# A minibinder against a CENP-V/GFA domain protein

The target was a CENP-V/GFA domain-containing protein from Dikarya: MPQTIPGGCYCRKIRYEITLDNPDEQARTSICHCGNCKKFTGGENGITSKIPKSSFKVTEGNDFITVHEADNGTGTILHREFCKECGGPILEYGANAGDFVYIFYGSLDHPTTLPPKGEFFTSKRDSWMPEVPGLFQKKKIKE

The starting design was a helical minibinder of 88 residues: GELSEEEKKKKRERYNKMVVSDLADALNKEGEREDIVEYVRESFDKEGIKVAIDYLKKLLKKLKKNLKKYKKFYNFVKSLLKDVKKLQ

Modelled complex:
Amino acid sequence: MPQTIPGGCYCRKIRYEITLDNPDEQARTSICHCGNCKKFTGGENGITSKIPKSSFKVTEGNDFITVHEADNGTGTILHREFCKECGGPILEYGANAGDFVYIFYGSLDHPTTLPPKGEFFTSKRDSWMPEVPGLFQKKKIKE
Amino acid sequence: GELSEEEKKKKRERYNKMVVSDLADALNKEGEREDIVEYVRESFDKEGIKVAIDYLKKLLKKLKKNLKKYKKFYNFVKSLLKDVKKLQ
Repeated sequence: MPQTIPGGCYCRKIRYEITLDNPDEQARTSICHCGNCKKFTGGENGITSKIPKSSFKVTEGNDFITVHEADNGTGTILHREFCKECGGPILEYGANAGDFVYIFYGSLDHPTTLPPKGEFFTSKRDSWMPEVPGLFQKKKIKE
Repeated sequence: GELSEEEKKKKRERYNKMVVSDLADALNKEGEREDIVEYVRESFDKEGIKVAIDYLKKLLKKLKKNLKKYKKFYNFVKSLLKDVKKLQ
């Protein structure tokens, strides 16, 4: 049965819903330690949930969505959406995203519904921050 | 612990799809080639690196179809592919 996963910005002017038949199969939350993520979020990392674009619907406050887009340093454009009233981030996507968007984990009403499964750019993790145990990194597939 | 051959195959297929998905995500997030190379080295097993190489080759072919539009990104991916091949 479809699951509805709600979220929005800090001030609640922007509201959205994500509708997925099987979130465990269709969503992938990752922690990214790259410099671009640190600058945008103001934290040590950015955490986003990759979902099909078709699963995402703004239910309130579309007029409060502001977009920033720029070259991410590789020659490809990265789009980020956030609330013009409070600055709360909503989503991002790049040219290579295809039919997917990346919802900011902290904008979900119940983020543990889409828990982290992966981690990017761990060489850029600040030395005072411990590793998150149990996330997908690599390794051989156990027989 | 005793997976059938069919279960082992499905597990590898799922892993390989995740390699492609994760590498595409990495390309969207960070612009430093060396950081992506290190990510591939740390994150993917031997077959995963081979899958990553195949993905980057396919991406180059796609970008070459409109090189005027994608010249900077094409050159970035070309350099990245060269470095990732060294991890084999």

Binder helix 1 lay across the target's strands, meeting the basic R28 and K50 and the aromatic Y102 and F120, while its N-terminal end reached I141 in the target's lysine-rich tail. Helix 2 covered target F121 and K124, and helix 4 leaned on the target loop around T74. Structures and outcomes alike were computed, so every statement about binding is a prediction from a modeled interface, not a measurement. Each mutant was made from and compared with the template, the best design up to that point.

## Helix 2 and the target's T74 loop

The binder mutant D35->E/R41->K performed about the same as the starting design in silico and was not kept. The longer acid gave up contact with target F121 but preserved the salt bridge to target K124, and the new lysine only grazed target K139. Both swaps conserved charge, which probably explains the tolerance.

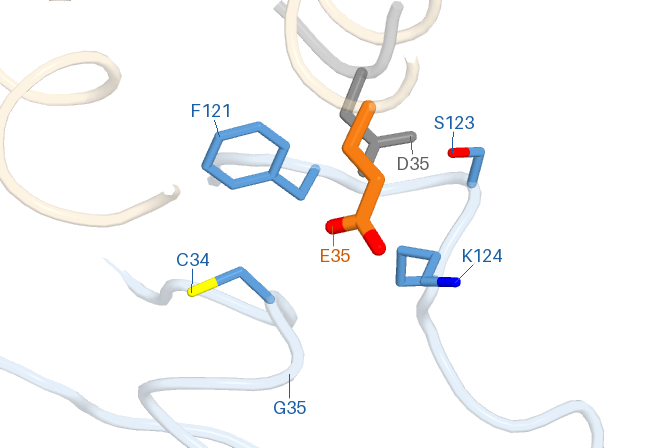
Binder D35->E is shown near target F121 and K124, with the old side chain gray, the new one orange and target residues blue. Throughout, dashed lines are the polar contacts of just the one model drawn; the discussion ignores those that don't recur across predictions.

F73->S outperformed the template in silico and replaced it. The phenylalanine had rested against target T74 and N96, whereas serine settled against target G75. A small polar side chain may have suited this loop of glycines and threonines, which offered a large ring little hydrophobic cover.

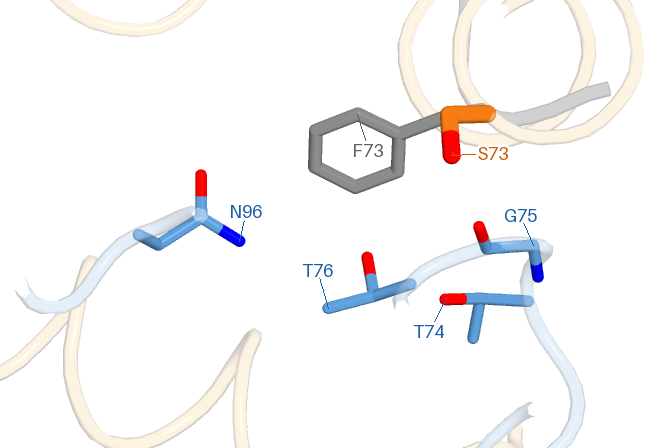
Binder F73->S is shown with target T74, G75, T76 and N96.

G31->S was a poorer predicted binder. The glycine, in the loop after helix 1, had brushed target N36, N72, G73 and T74. Serine engaged only target G73, and binder N28 lost a hydrogen bond to target Y102. The turn may have needed glycine's small size or backbone freedom.

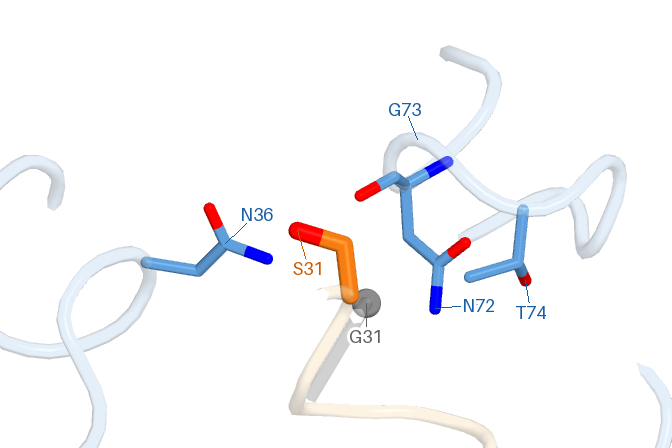
Binder G31->S is shown beside target N36, N72, G73 and T74.

## The central strands and their charged surroundings

N28->L/Y39->F was expected to be a much stronger binder and became the template, carrying S73 with it. The asparagine had hydrogen-bonded to target N96 and Y102. Leucine kept the backbone hydrogen bond to target N72 and nestled among target L78, Y93, G94 and Y102, a largely nonpolar pocket that plausibly favored a hydrocarbon over an amide. At binder position 39, removing the hydroxyl cost a hydrogen bond to target K138, but the ring stayed against target F120 and F121. Along the tail, binder D22 switched its salt bridge from target K138 to K139, which binder M18 and F44 now also touched.

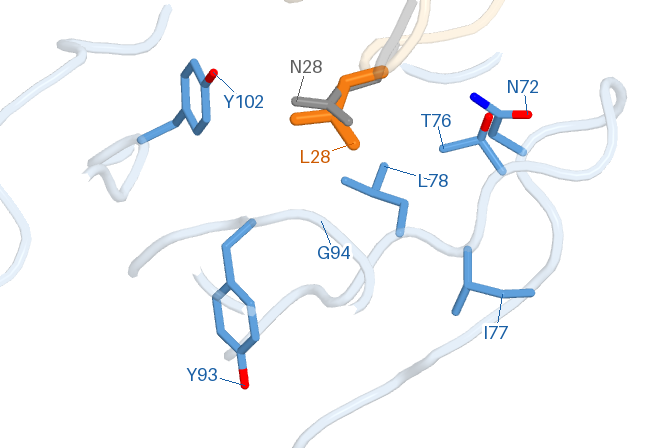
Binder N28->L is shown among target N72, L78, Y93, G94 and Y102.

R12->E/K72->R underperformed this new template in silico. Binder R12 had lain against target I141, while glutamate hardly reached target K142. Arginine at binder position 72 retained the salt bridge to target D71 but lost contact with target T74. Either loss of packing could have been responsible.

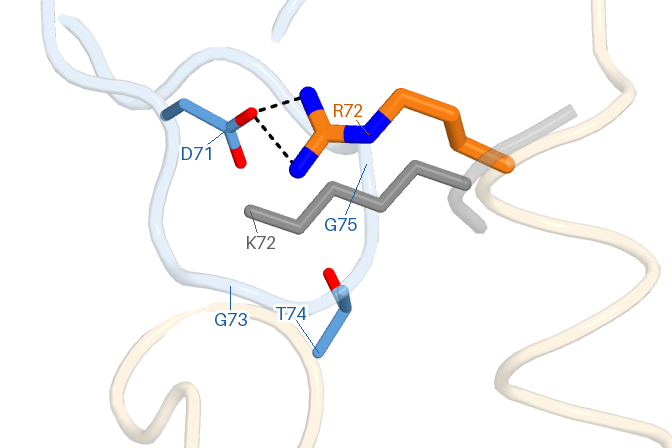
Binder K72->R is shown with target D71, T74 and G75.

D35->F gave a far poorer predicted binder, one that could not be placed reliably on the target. Aspartate had touched target F121 and paired with target K124. Since glutamate had been tolerated here, losing the negative charge was a likely cause, though the ring's bulk may also have mattered.

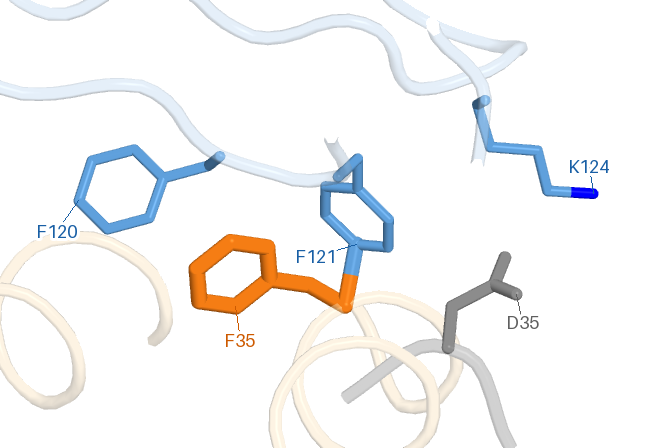
Binder D35->F is shown near target F120, F121 and K124.

S21->I/S43->E underperformed by a wide margin in silico. Isoleucine could not reproduce the hydrogen bond from binder S21 to target K50. Binder S43 had been joined backbone to backbone with target K139, whereas glutamate bonded to the backbone of target F121, and binder Y15 and M18 also lost interactions with target K139. The effects of the two swaps could not be separated.

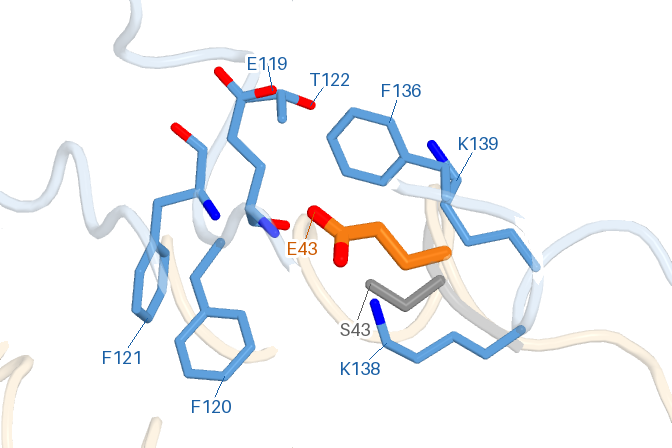
Binder S43->E is shown with target F121, K138 and K139.

The reversion L28->N was expected to be a much weaker binder. Asparagine made hydrogen bonds to target A95 and N96 but abandoned target L78, Y93 and Y102. Because binder F39 stayed in place, this mutant isolated the leucine as an important contributor. Burying nonpolar surface here was apparently worth more than hydrogen bonds that an amide could also make with water.

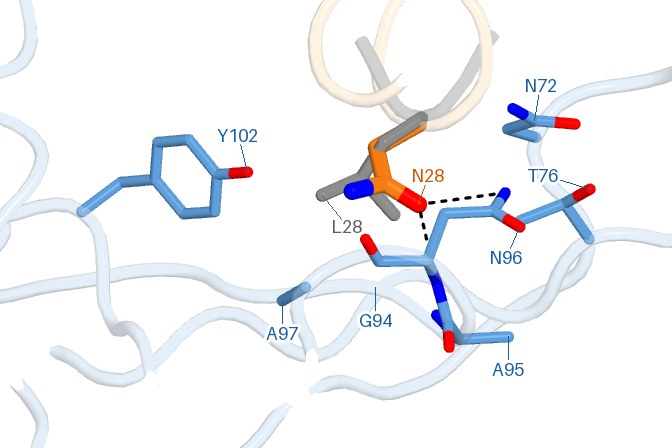
Binder L28->N is shown among target G94, A95, N96 and Y102.

K11->G/D22->M was a far poorer predicted binder. Glycine removed the hold of binder K11 on target K142 and may have loosened helix 1. Methionine still touched target F120, but it could not replace the salt bridges from binder D22 to target R28 and K139. Binder Y15 lost much of its grip on the tail as well.

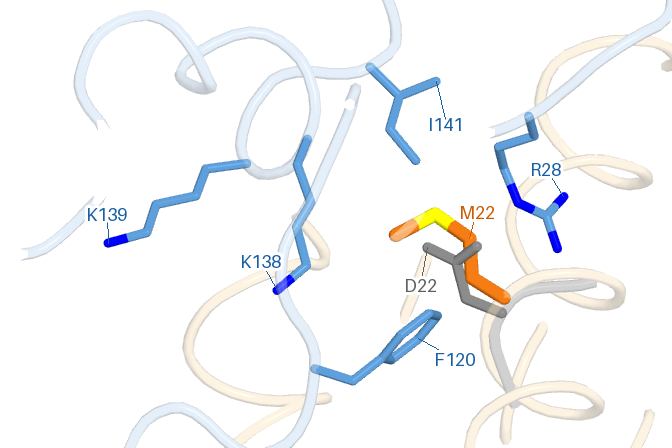
Binder D22->M is shown with target R28, F120 and K139.

## The target's C-terminal tail

With E47->I, predicted binding was essentially unchanged, and the template stayed as it was. The glutamate, on helix 3, had only skimmed target I141, and isoleucine made fuller contact. An extra hydrophobic contact at this edge seemed to be worth little.

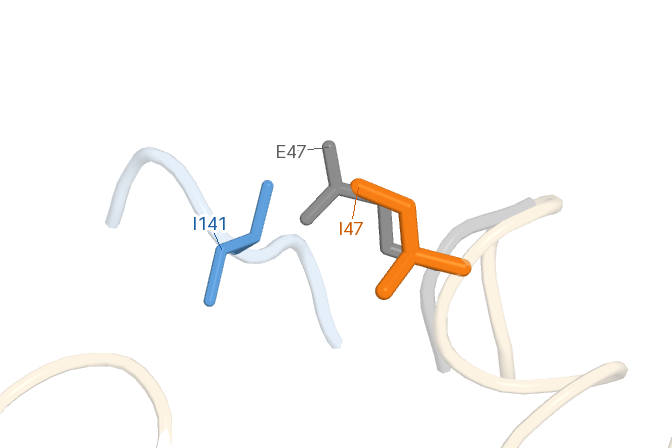
Binder E47->I is shown beside target I141.

R41->V/F44->V greatly underperformed the template in silico. Binder R41 had made a backbone hydrogen bond to target K138, and binder F44 had lain against target K139. Neither valine kept a lasting contact, and the salt bridge from binder D22 to target K139 disappeared. A ring can cover the aliphatic stem of a lysine, and valine may have been too short for that, although either swap could have driven the result.

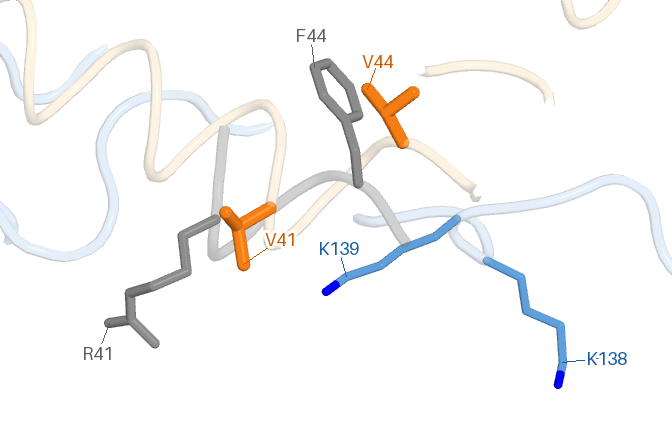
Binder R41->V/F44->V is shown with target K138 and K139.

Y15->R was expected to be a weaker binder. Tyrosine had stretched along target K139, K140 and I141 and hydrogen-bonded to the K139 backbone. Of these partners, arginine kept only I141. It probably suffered both from lacking the ring and from bringing positive charge to a run of lysines.

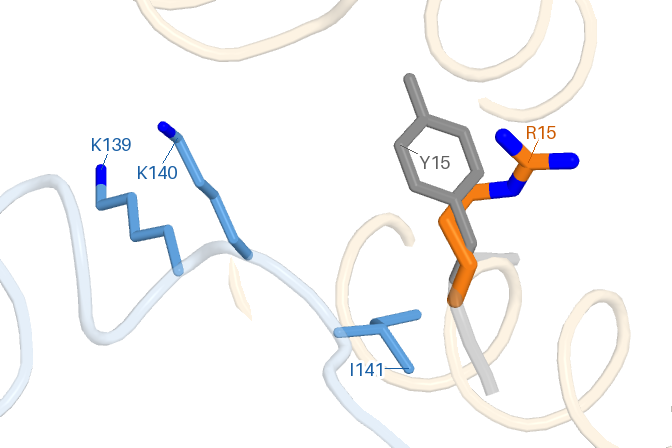
Binder Y15->R is shown along target K139, K140 and I141.

## The target's phenylalanine patch and binder helix 4

A26->Y/S43->V was a much poorer predicted binder, and no dependable model of the complex emerged. In the template, binder A26 had sat directly against target F120 and F121, so tyrosine may not have had room. Valine might also have disturbed the backbone pairing of binder position 43 with target K139, but there were no new contacts against which to check either idea.

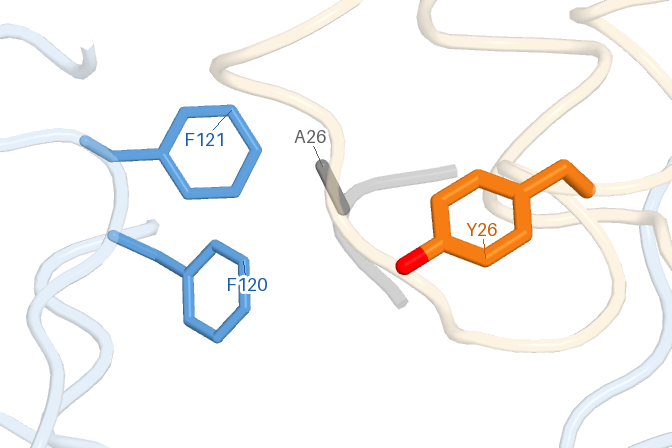
Binder A26->Y is shown laid onto the template's pose, beside target F120 and F121.

F76->M underperformed heavily in silico. Both side chains touched target T74, so the local contacts did not explain the size of the drop. Farther away, binder Y15 and M18 lost contacts with the tail, and binder D22 traded target K139 for K138. The ring may have helped to set the binder's overall seating.

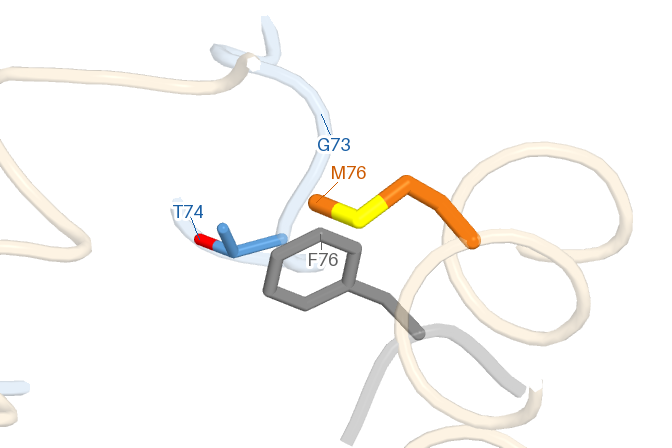
Binder F76->M is shown next to target G73 and T74.

D35->W/S73->L was expected to be a far weaker binder. Tryptophan leaned on target K124 but could not form the salt bridge. Leucine touched target G75 without the hydrogen bond that serine made to its backbone in this template. Both losses agreed with the earlier preferences for an acid at binder position 35 and a small polar residue at 73, though their shares were unknown.

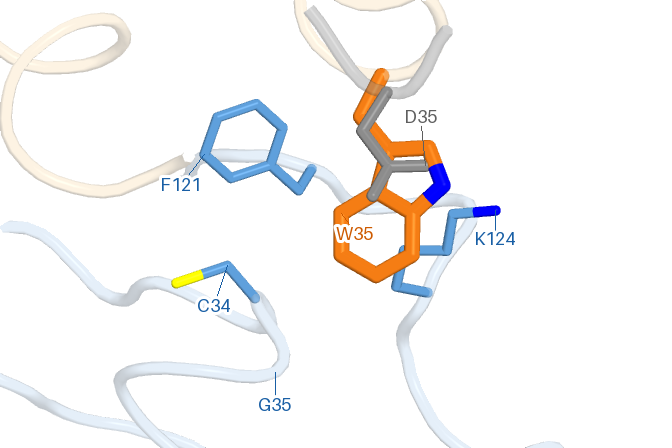
Binder D35->W is shown with target C34, F121 and K124.

A26->L/E30->H also produced a much poorer predicted binder. Leucine still met target F120 and F121, while histidine kept target C34 and added contact with target F121 and a backbone hydrogen bond to target N72. However, binder Y15 came away from target K139 and K140. Extra bulk at one end of helix 1 may have spoiled the fit farther along it.

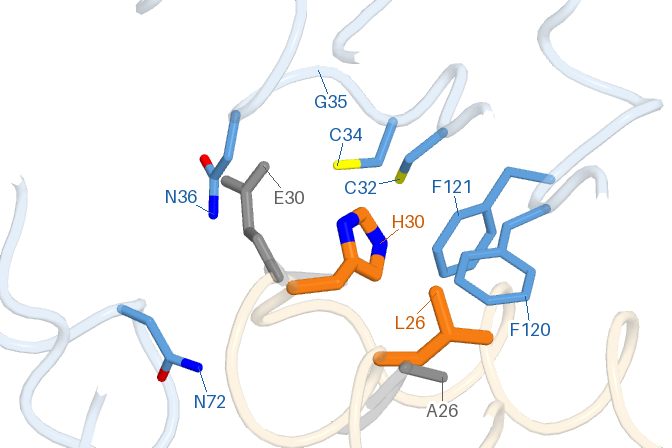
Binder A26->L/E30->H is shown among target C34, N72, F120 and F121.

## Between target R28 and the tail

M18->L/S43->N underperformed the template in silico. Both original residues had engaged target K139. Leucine instead touched target R28, and asparagine bonded to the backbone of target Q137 and K138. Binder Y15 and D22 also lost their polar links to target K139, suggesting that the new contacts did not make up for releasing that lysine.

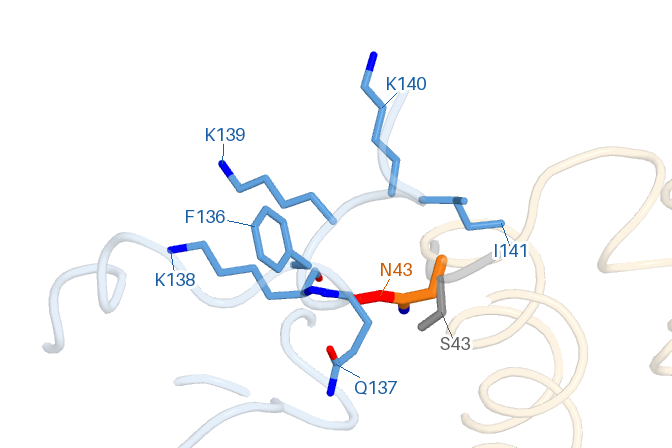
Binder S43->N is shown beside target Q137, K138 and K139.

D22->Y was expected to be a much weaker binder. The ring lay against target R28, F120 and F136, but the salt bridges to target R28 and K139 were gone, the binder shifted, and its Y15 left target K139 and K140. Together with the earlier methionine mutant, this suggested that packing could not substitute for a compact acid between two basic side chains.

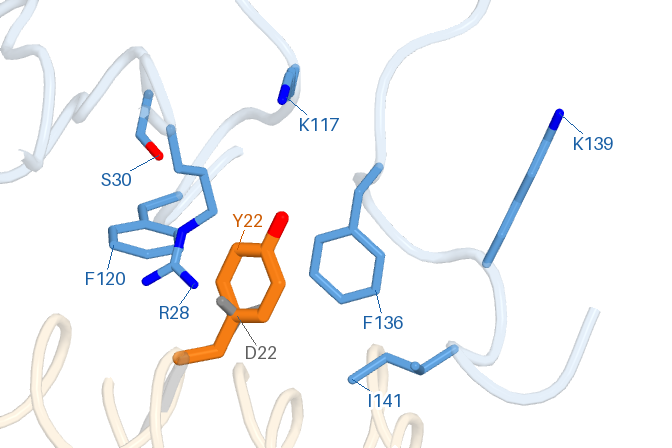
Binder D22->Y is shown with target R28, F120, F136 and K139.

## The interface as a whole

The best design overall carried N28->L/Y39->F/F73->S. It far outperformed the starting design in silico, and its interface was modeled with confidence.

Its sequence was: GELSEEEKKKKRERYNKMVVSDLADALLKEGEREDIVEFVRESFDKEGIKVAIDYLKKLLKKLKKNLKKYKKSYNFVKSLLKDVKKLQ

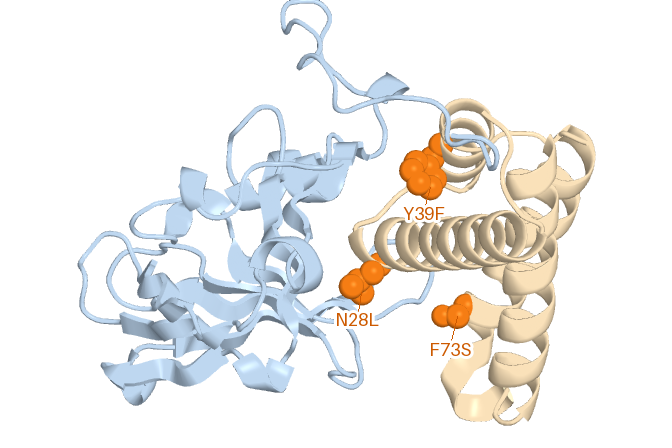
The final complex is shown with the target pale blue, the binder pale orange and the side chains that differ from the start as orange spheres.

The predictions favored a binder with nonpolar contacts in the center and acids facing the target's basic residues. The clearest preference was for leucine over asparagine at binder position 28, against target L78, Y93 and Y102. A small A26 and an aromatic F39 on the binder covered target F120 and F121, although Y39->F was never shown to help on its own. Aspartate was favored at binder position 22, between target R28 and K139, and either acid served at 35, opposite target K124. Binder D25 and K29 paired with target K50 and E92, respectively, but were never varied.

At the edges, the predictions favored binder G31, S73 and F76 around the target's T74 loop, and binder Y15 along the tail. Binder M18, S43 and F44 also held target K139, though they were changed only in double mutants. The changes to avoid were removing the acids at binder positions 22 and 35, crowding the end of helix 1 and the turn after it, and replacing the rings at 15 and 76. New local contacts often failed to improve predicted binding when the hold on the target's tail loosened with them.